A Minibinder for a DoxX Family Protein: Sixteen Candidates in Sequence

The target is a DoxX family protein from Pseudomonadota; the sequence shown may be one domain of it.

Target sequence: MSSDRMARYAPLLLRVLLGSLFLAHLYWKFAMLPGGLPRWWAGFATNGYPAFVPWYVFSAELAGALLLIPGIGTRWVSLYALPMMLGATQFWAVRKGFYFTGAGAELPLVWSCLLVLQAMLGDGPYRLRGGNGA
Starting minibinder: KIRIIIEIIREIREAKEKLEEIKEKIEELKEMVEEAETIKEYIEIADMAAELAQEAEEIARRVANNPELREEALREALRAYALKDSVQRMII

A model of the two together, with the target as the first chain:
Amino acid sequence: MSSDRMARYAPLLLRVLLGSLFLAHLYWKFAMLPGGLPRWWAGFATNGYPAFVPWYVFSAELAGALLLIPGIGTRWVSLYALPMMLGATQFWAVRKGFYFTGAGAELPLVWSCLLVLQAMLGDGPYRLRGGNGA
Amino acid sequence: KIRIIIEIIREIREAKEKLEEIKEKIEELKEMVEEAETIKEYIEIADMAAELAQEAEEIARRVANNPELREEALREALRAYALKDSVQRMII
Repeated sequence: MSSDRMARYAPLLLRVLLGSLFLAHLYWKFAMLPGGLPRWWAGFATNGYPAFVPWYVFSAELAGALLLIPGIGTRWVSLYALPMMLGATQFWAVRKGFYFTGAGAELPLVWSCLLVLQAMLGDGPYRLRGGNGA
Repeated sequence: KIRIIIEIIREIREAKEKLEEIKEKIEELKEMVEEAETIKEYIEIADMAAELAQEAEEIARRVANNPELREEALREALRAYALKDSVQRMII
């Protein structure tokens, strides 16, 4: 298989990966967290965050979960979600350093880098729009 | 010799005792998560869970020749890491 052909599928793999990760994080808020989404949402107010913060975080995860796998607006969704992941990276880096095993910023940093890469690459093949047989 | 056997038995007993302490502390952390409300509480719980996970991993390494105890120690390490990650997600 030519390297040019394999490179064409890299954006597909990336958006499926990140979309699945956002979906998993959204699933956690609805199904696995004791108290569910309402508790998660209320926690931001309790800790002094402005009301737009939980709205932004939830909407970014929802957009990632719903739009990345189908390939809808991949660049824009990546750029929309990036500040959230950079914020998580900063939050844990200054408090716990880098390593995941020490509660550090390893995971959000890698996730941030992947969002940047996705924004650079765009939708890739097999996106929903433009392929609907029209 | 007999002294080597006694040391091995003592090491296994100490590992079992420490592992039971880790299990108890993990349950205490889970209860703390249920009552936690502030970022400061979540950071503290995440740090404590990460420490417990690392302690369980060390036990697993020390008892590598006891498969049953090693598996138990690794299971507790995974439980502690899962708790750490869950608590971190309360923040972002």

Structures and binding outcomes alike are computed, the outcomes being judged from predicted complexes; none is measured.

1. In the D47Q variant, a single mutation of D to Q at position 47, recognition of the target is predicted to be about equal to that of the running best, here the starting design. Position 47 lies on the binder's second helix. D47 rests against the target's K96 and forms a salt bridge with it. For Q47 the model gives no placement firm enough to read contacts from, so what replaces the salt bridge is unknown. Losing a charge opposite a lysine might be expected to cost something, but no clear cost is predicted. The starting design stays the running best.

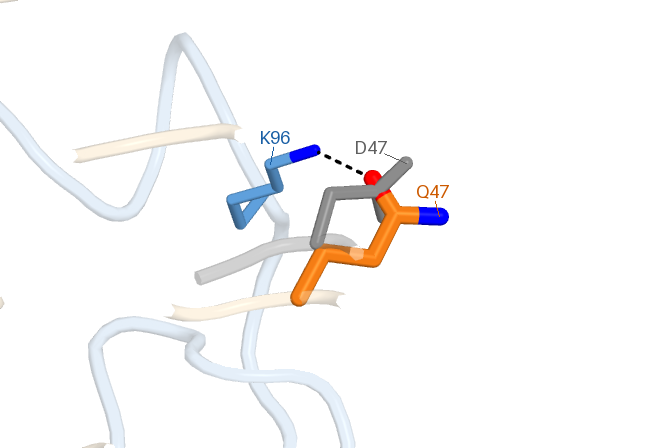
Close-up of D47Q near the target's K96, with the old side chain in gray, the new one in orange and the target in blue. These views use one predicted model apiece and draw its polar contacts as dashes; the description keeps to bonds found in a majority of the models.

2. Log entry for the I92W candidate, I to W at position 92: predicted to be a much tighter binder than the running best. Position 92 is in the loop at the binder's C-terminal end. I92 touches only the target's A88. W92 packs against the target's H25, M85, A88, L107 and W111, and its backbone hydrogen-bonds to H25 and K29. Elsewhere, the binder's I43 gains contact with the target's R95, and Q88 gains hydrogen bonds, one from its backbone to the target's W92 and one from its side chain to the backbone of G104. A likely reason is size: the large aromatic ring covers far more of this mostly nonpolar pocket. I92W is carried forward.

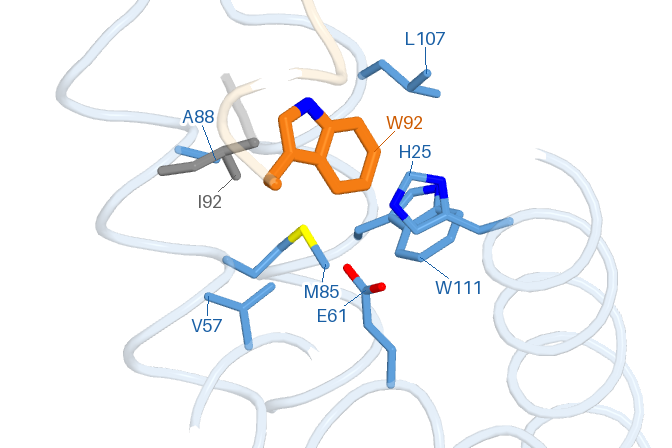
Close-up of I92W among the target's H25, V57, E61, M85, A88, L107 and W111.

3. For the binder carrying D47Q, now tested beside W92, the association with the target is predicted to be on par with the running best. The salt bridge between D47 and the target's K96 gives way to a hydrogen bond from Q47 to the same lysine. The inference is that a neutral polar side chain can serve K96 about as well as an acidic one. The mutation is not carried forward, and D47 remains.

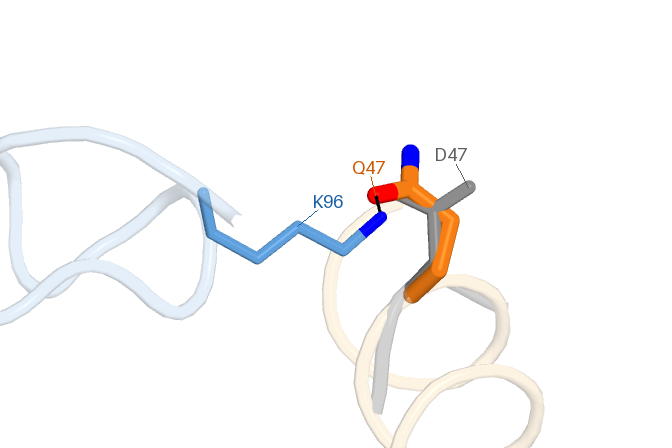
Close-up of D47Q beside the target's K96.

4. Tried together, A to M at position 36 and D to Q at position 47; binding to the target rises plainly, per model. Position 36 lies in the loop before the second helix, where the backbone hydrogen-bonds to the target's R39, and M36 keeps that bond without showing a new side-chain contact. Q47 hydrogen-bonds to K96 and packs against it. The binder's A46 and W92 gain contacts with the target's W92 and P108, while R89 loses its hydrogen bond to H25. Since D47Q alone is roughly neutral on this same background, the gain seems to need A36M, alone or in combination, though the contacts do not show how. Both mutations are carried forward.

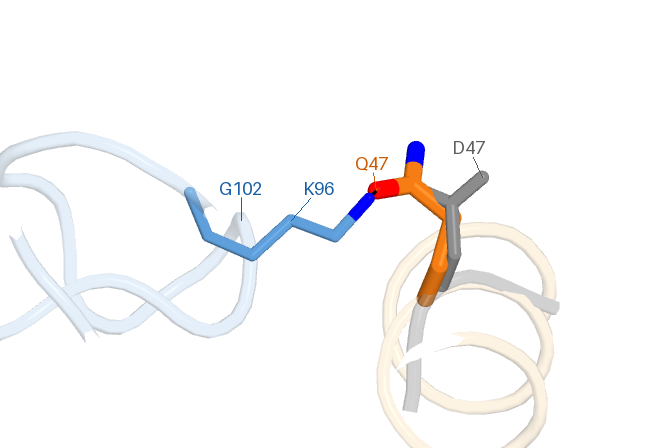
Close-up of D47Q with the target's K96 and G102.

5. With Q47R and Q88G, the binder is predicted to bind the target far less tightly. Q47 on the second helix hydrogen-bonds to the target's K96. Q88, on the third helix, packs against the target's W92 and A103 and hydrogen-bonds through its side chain to the backbone of A103 and G104. Neither replacement has a reliable modelled position. Arginine would bring positive charge towards a lysine, and glycine has no side chain with which to replace glutamine's bonds; either could plausibly hurt, but the pair cannot be separated. The running best is unchanged.

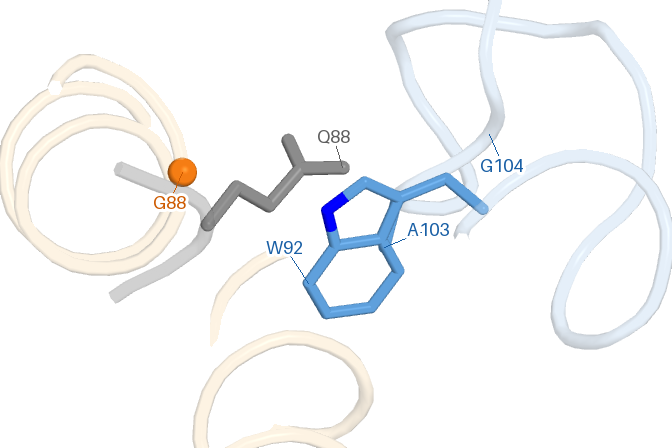
Close-up of Q88G, laid onto the earlier design's pose, near the target's W92, A103 and G104.

6. In the variant with Q54S and I91V, recognition of the target is predicted to be about equal to that of the running best. Q54, on the second helix, hydrogen-bonds to the backbone of the target's T101; the shorter S54 makes no lasting contact. I91, on the third helix, packs against the target's A88, F91 and W92, and V91 keeps the two aromatic residues but gives up A88. The binder's R89 regains a hydrogen bond to H25. Valine is slightly smaller than isoleucine but equally nonpolar, which may be why so much of its contact survives. Neither mutation is carried forward.

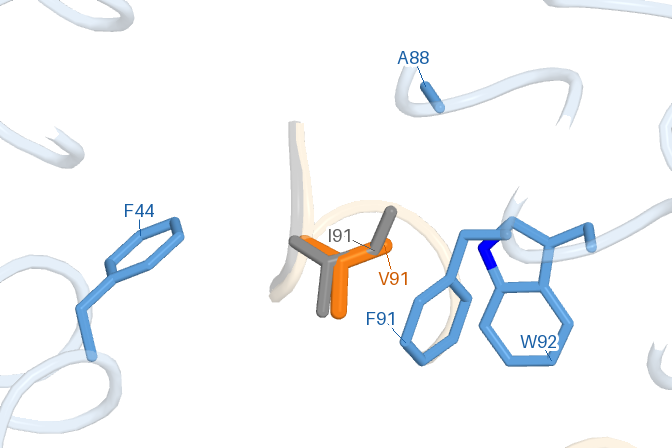
Close-up of I91V with the target's F44, A88, F91 and W92.

7. Log entry for the candidate with Y42I, A53G and S86G: predicted to be a tighter binder than the running best, by a plain margin. Positions 42 and 53 are on the second helix and 86 is on the third. Y42 only grazes the target, whereas I42 packs against the target's W92. Position 53 has no lasting target contact before or after. S86 hydrogen-bonds to W28 and packs on it, and G86 leaves little of that. Elsewhere, D85 meets the target's F100 and R89 hydrogen-bonds to H25. The nonpolar match between I42 and the target's W92 may help, but no variant isolates it from the two glycines. All three mutations are carried forward.

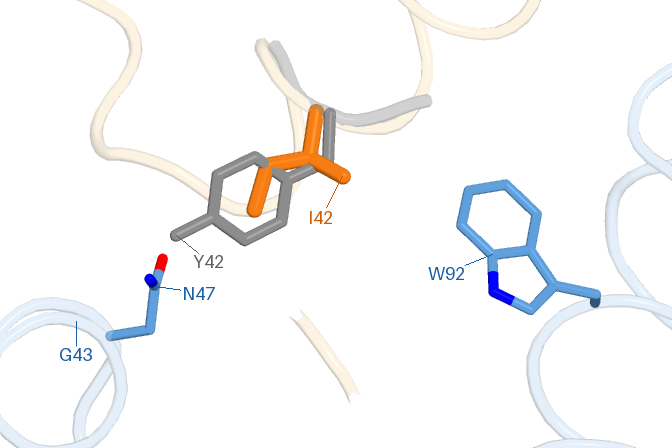
Close-up of Y42I near the target's G43, N47 and W92.

8. For the binder carrying Y81E and R89K, the association with the target is predicted to be strongly disfavored relative to the running best. Both positions are on the third helix. E81 still packs against the target's T101, as Y81 does. K89 still packs against H25 and W28 and adds a backbone hydrogen bond to W40, but it lacks R89's hydrogen bond to H25. The binder's W92 also loses its backbone bond to H25. The positive charge at 89 is kept, so charge alone does not appear to be enough there, though the large drop cannot be assigned to either mutation. The running best stands.

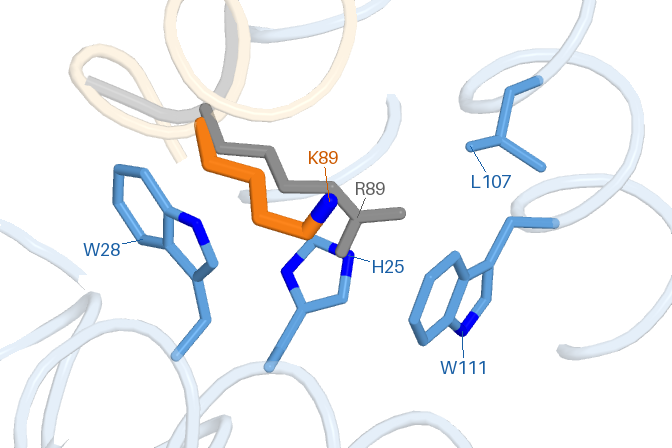
Close-up of R89K with the target's H25, W28, L107 and W111.

9. Tried together, K84E, I91F and W92F; binding to the target drops sharply, per model. K84, on the third helix, packs against the target's F100 and A103 and hydrogen-bonds to the backbone of F100; E84, with its charge reversed, has no lasting contact. F91 leaves A88, F91 and W92 of the target for F44, N47 and Y49. F92 keeps much of the pocket but loses L107 and the backbone bond to H25. The whole binder shifts in the model, so the changes are entangled. One plausible contribution is that phenylalanine, though aromatic, is smaller than tryptophan. None of the three is carried forward.

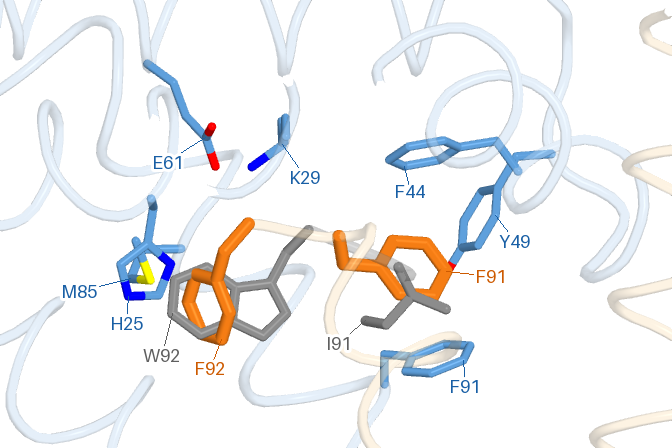
Close-up of W92F and I91F with the target's H25, K29, F44, Y49, E61, M85 and F91.

10. With I39K, Q88K and W92I, the binder is predicted to bind the target far less tightly. I39, at the second helix, packs against the target's N47, Y49 and F91 and makes a backbone hydrogen bond to N47. Q88 bonds to the backbone of A103 and G104, and the binder's W92 fills the pocket around H25, M85, A88, L107 and W111. None of the replacements has a dependable modelled position. A charged lysine in place of I39 is a poor chemical match for the aromatic rings there, but the three effects cannot be told apart. The running best is unchanged.

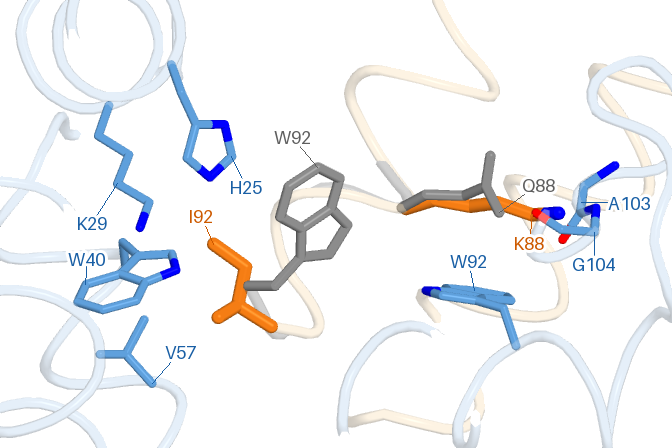
Close-up of W92I and Q88K, laid onto the earlier design's pose, with the target's H25, K29, W40, V57, W92, A103 and G104.

11. In the variant with I43Q and Q47D, recognition of the target is predicted to be far poorer than in the running best. I43, on the second helix, packs against the target's F91, W92 and R95. Q43 keeps W92 and R95, and adds a hydrogen bond to R95, but loses F91. D47 restores the salt bridge to K96. Because D and Q at position 47 ranked about level in earlier backgrounds, I43Q is the likelier source of the loss, perhaps because a polar side chain suits the aromatic F91 poorly. Neither mutation is carried forward.

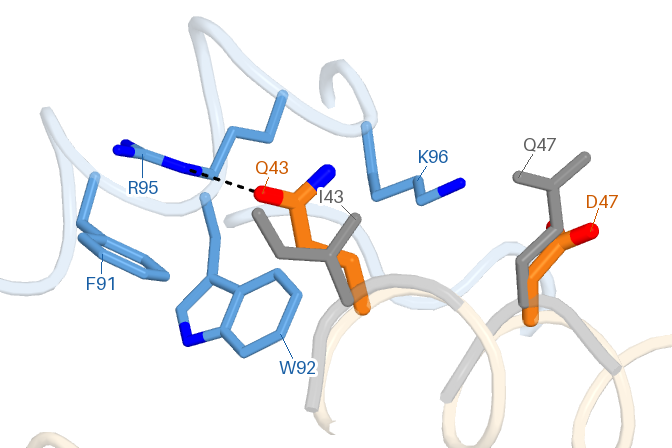
Close-up of I43Q and Q47D with the target's F91, W92, R95 and K96.

12. Log entry for the candidate with E37N, T38I and Q88H: predicted to be a much looser binder than the running best. E37 and T38 sit in the loop before the second helix; E37 makes a backbone hydrogen bond to the target's N47, and T38 has only slight contact with that residue. Q88 packs against W92 and A103 and bonds to the backbone of A103 and G104. No replacement settles into a trustworthy position, so the contacts offer no explanation, and the loss belongs to the trio. The running best stands.

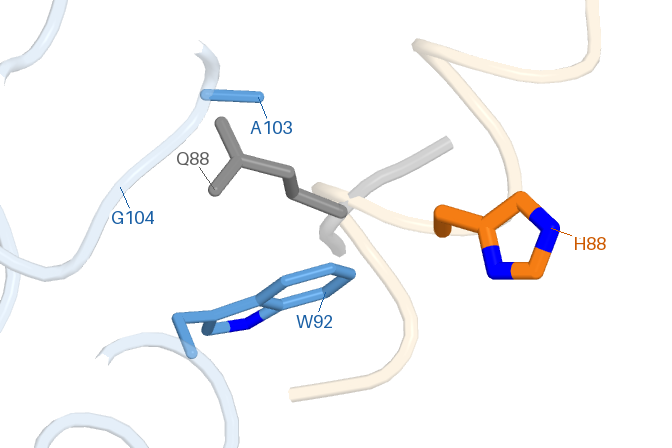
Close-up of Q88H with the target's W92, A103 and G104.

13. For the binder carrying A46F, the association with the target is predicted to be strongly disfavored relative to the running best. A46 lies on the second helix, its small side chain against the target's W92. F46 has no confident placement, so its contacts cannot be described. As this is a single mutation, the loss is its own; the likely reason is size, with a phenyl ring too bulky for a place that alanine fits. A46 is retained.

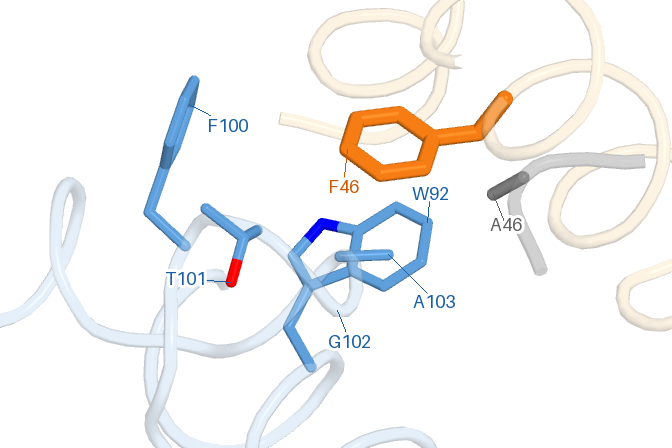
Close-up of A46F near the target's W92, F100, T101, G102 and A103.

14. Tried W92I, this time alone; binding to the target drops plainly, per model. I92 still packs against the target's H25 and A88 and keeps a backbone hydrogen bond to K29, with another to W40. It loses M85, L107 and W111, along with the backbone bond to H25. Elsewhere, Q88 loses its backbone bond to the target's W92 and R89 its bond to H25. The natural inference is that isoleucine is too small to fill the space tryptophan occupies. The binder's W92 is retained.

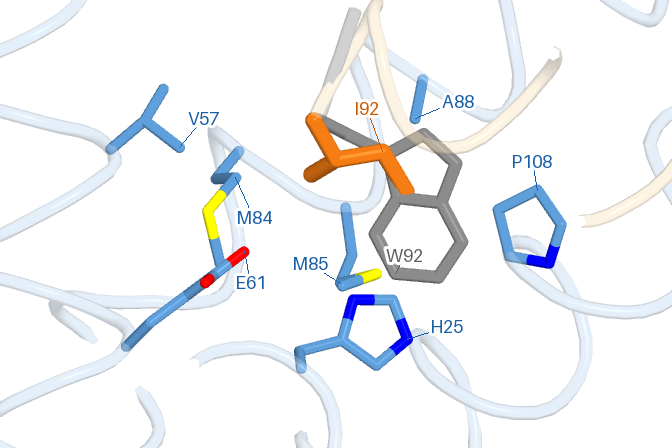
Close-up of W92I with the target's H25, V57, E61, M84, M85, A88 and P108.

15. With E34F, Q47V and R89Y, the binder is predicted to bind the target far less tightly. E34, on the first helix, packs against the target's P34; Q47 hydrogen-bonds to K96; R89 hydrogen-bonds to H25 and packs against H25 and W28. None of the new side chains is placed reliably. Valine cannot form a side-chain hydrogen bond to K96, which may contribute, but the three mutations are not separated. The running best is unchanged.

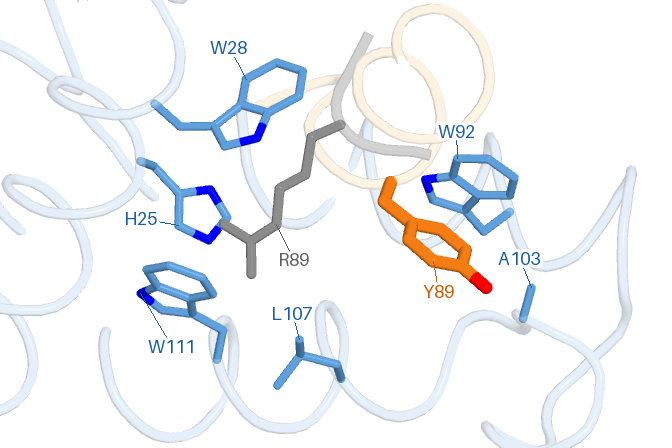
Close-up of R89Y with the target's H25, W28, W92, A103, L107 and W111.

16. In the I43Y variant, recognition of the target is predicted to be far poorer than in the running best. Y43 still packs against the target's W92 and R95 and adds K96, but it loses F91, as Q43 did. Q88 also loses its backbone bond to the target's W92. Tyrosine is larger than isoleucine and carries a polar hydroxyl, so a likely reading is that this site wants a compact, nonpolar side chain. I43 is retained.

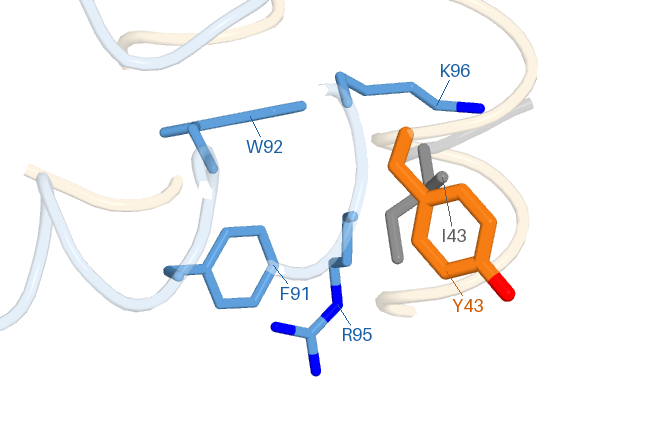
Close-up of I43Y with the target's F91, W92, R95 and K96.

The overall best is therefore the candidate from the seventh trial, which carries A36M, Y42I, D47Q, A53G, S86G and I92W and is predicted to bind far better than the starting design.

Final minibinder: KIRIIIEIIREIREAKEKLEEIKEKIEELKEMVEEMETIKEIIEIAQMAAELGQEAEEIARRVANNPELREEALREALRAYALKDGVQRMIW

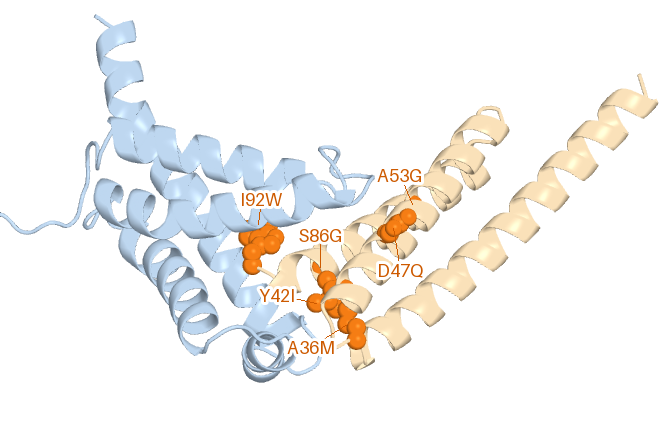
The whole final complex, with the target in pale blue, the binder in pale orange and the side chains that differ from the start as orange spheres.

What this target wants from a binder, as far as the predictions go, is first a large aromatic side chain at position 92, in the pocket formed by H25, M85, A88, L107 and W111. Tryptophan is favored; isoleucine is plainly weaker, and phenylalanine was tried only amid other changes. The second helix should offer compact nonpolar side chains to the target's F91 and W92: isoleucine at 43 and alanine at 46, where bulkier aromatic replacements fare far worse. I39 appears to belong to the same surface, though its replacement was never tested alone. At 91, valine is tolerated alongside Q54S.

Near K96, position 47 accepts either glutamine or aspartate; arginine and valine appeared only in losing combinations. Q88 and R89 supply polar contacts to the A103–G104 backbone and to H25, and every variant that changed either one did far worse, always with other mutations present. Keeping both is the cautious choice. Methionine at 36 looks helpful for reasons the contacts do not reveal, and the benefit of I42, G53 and G86 belongs to the three together. The predictions favor filling the aromatic pocket, keeping the second helix slim and greasy where it meets F91 and W92, and avoiding bulk or polarity there.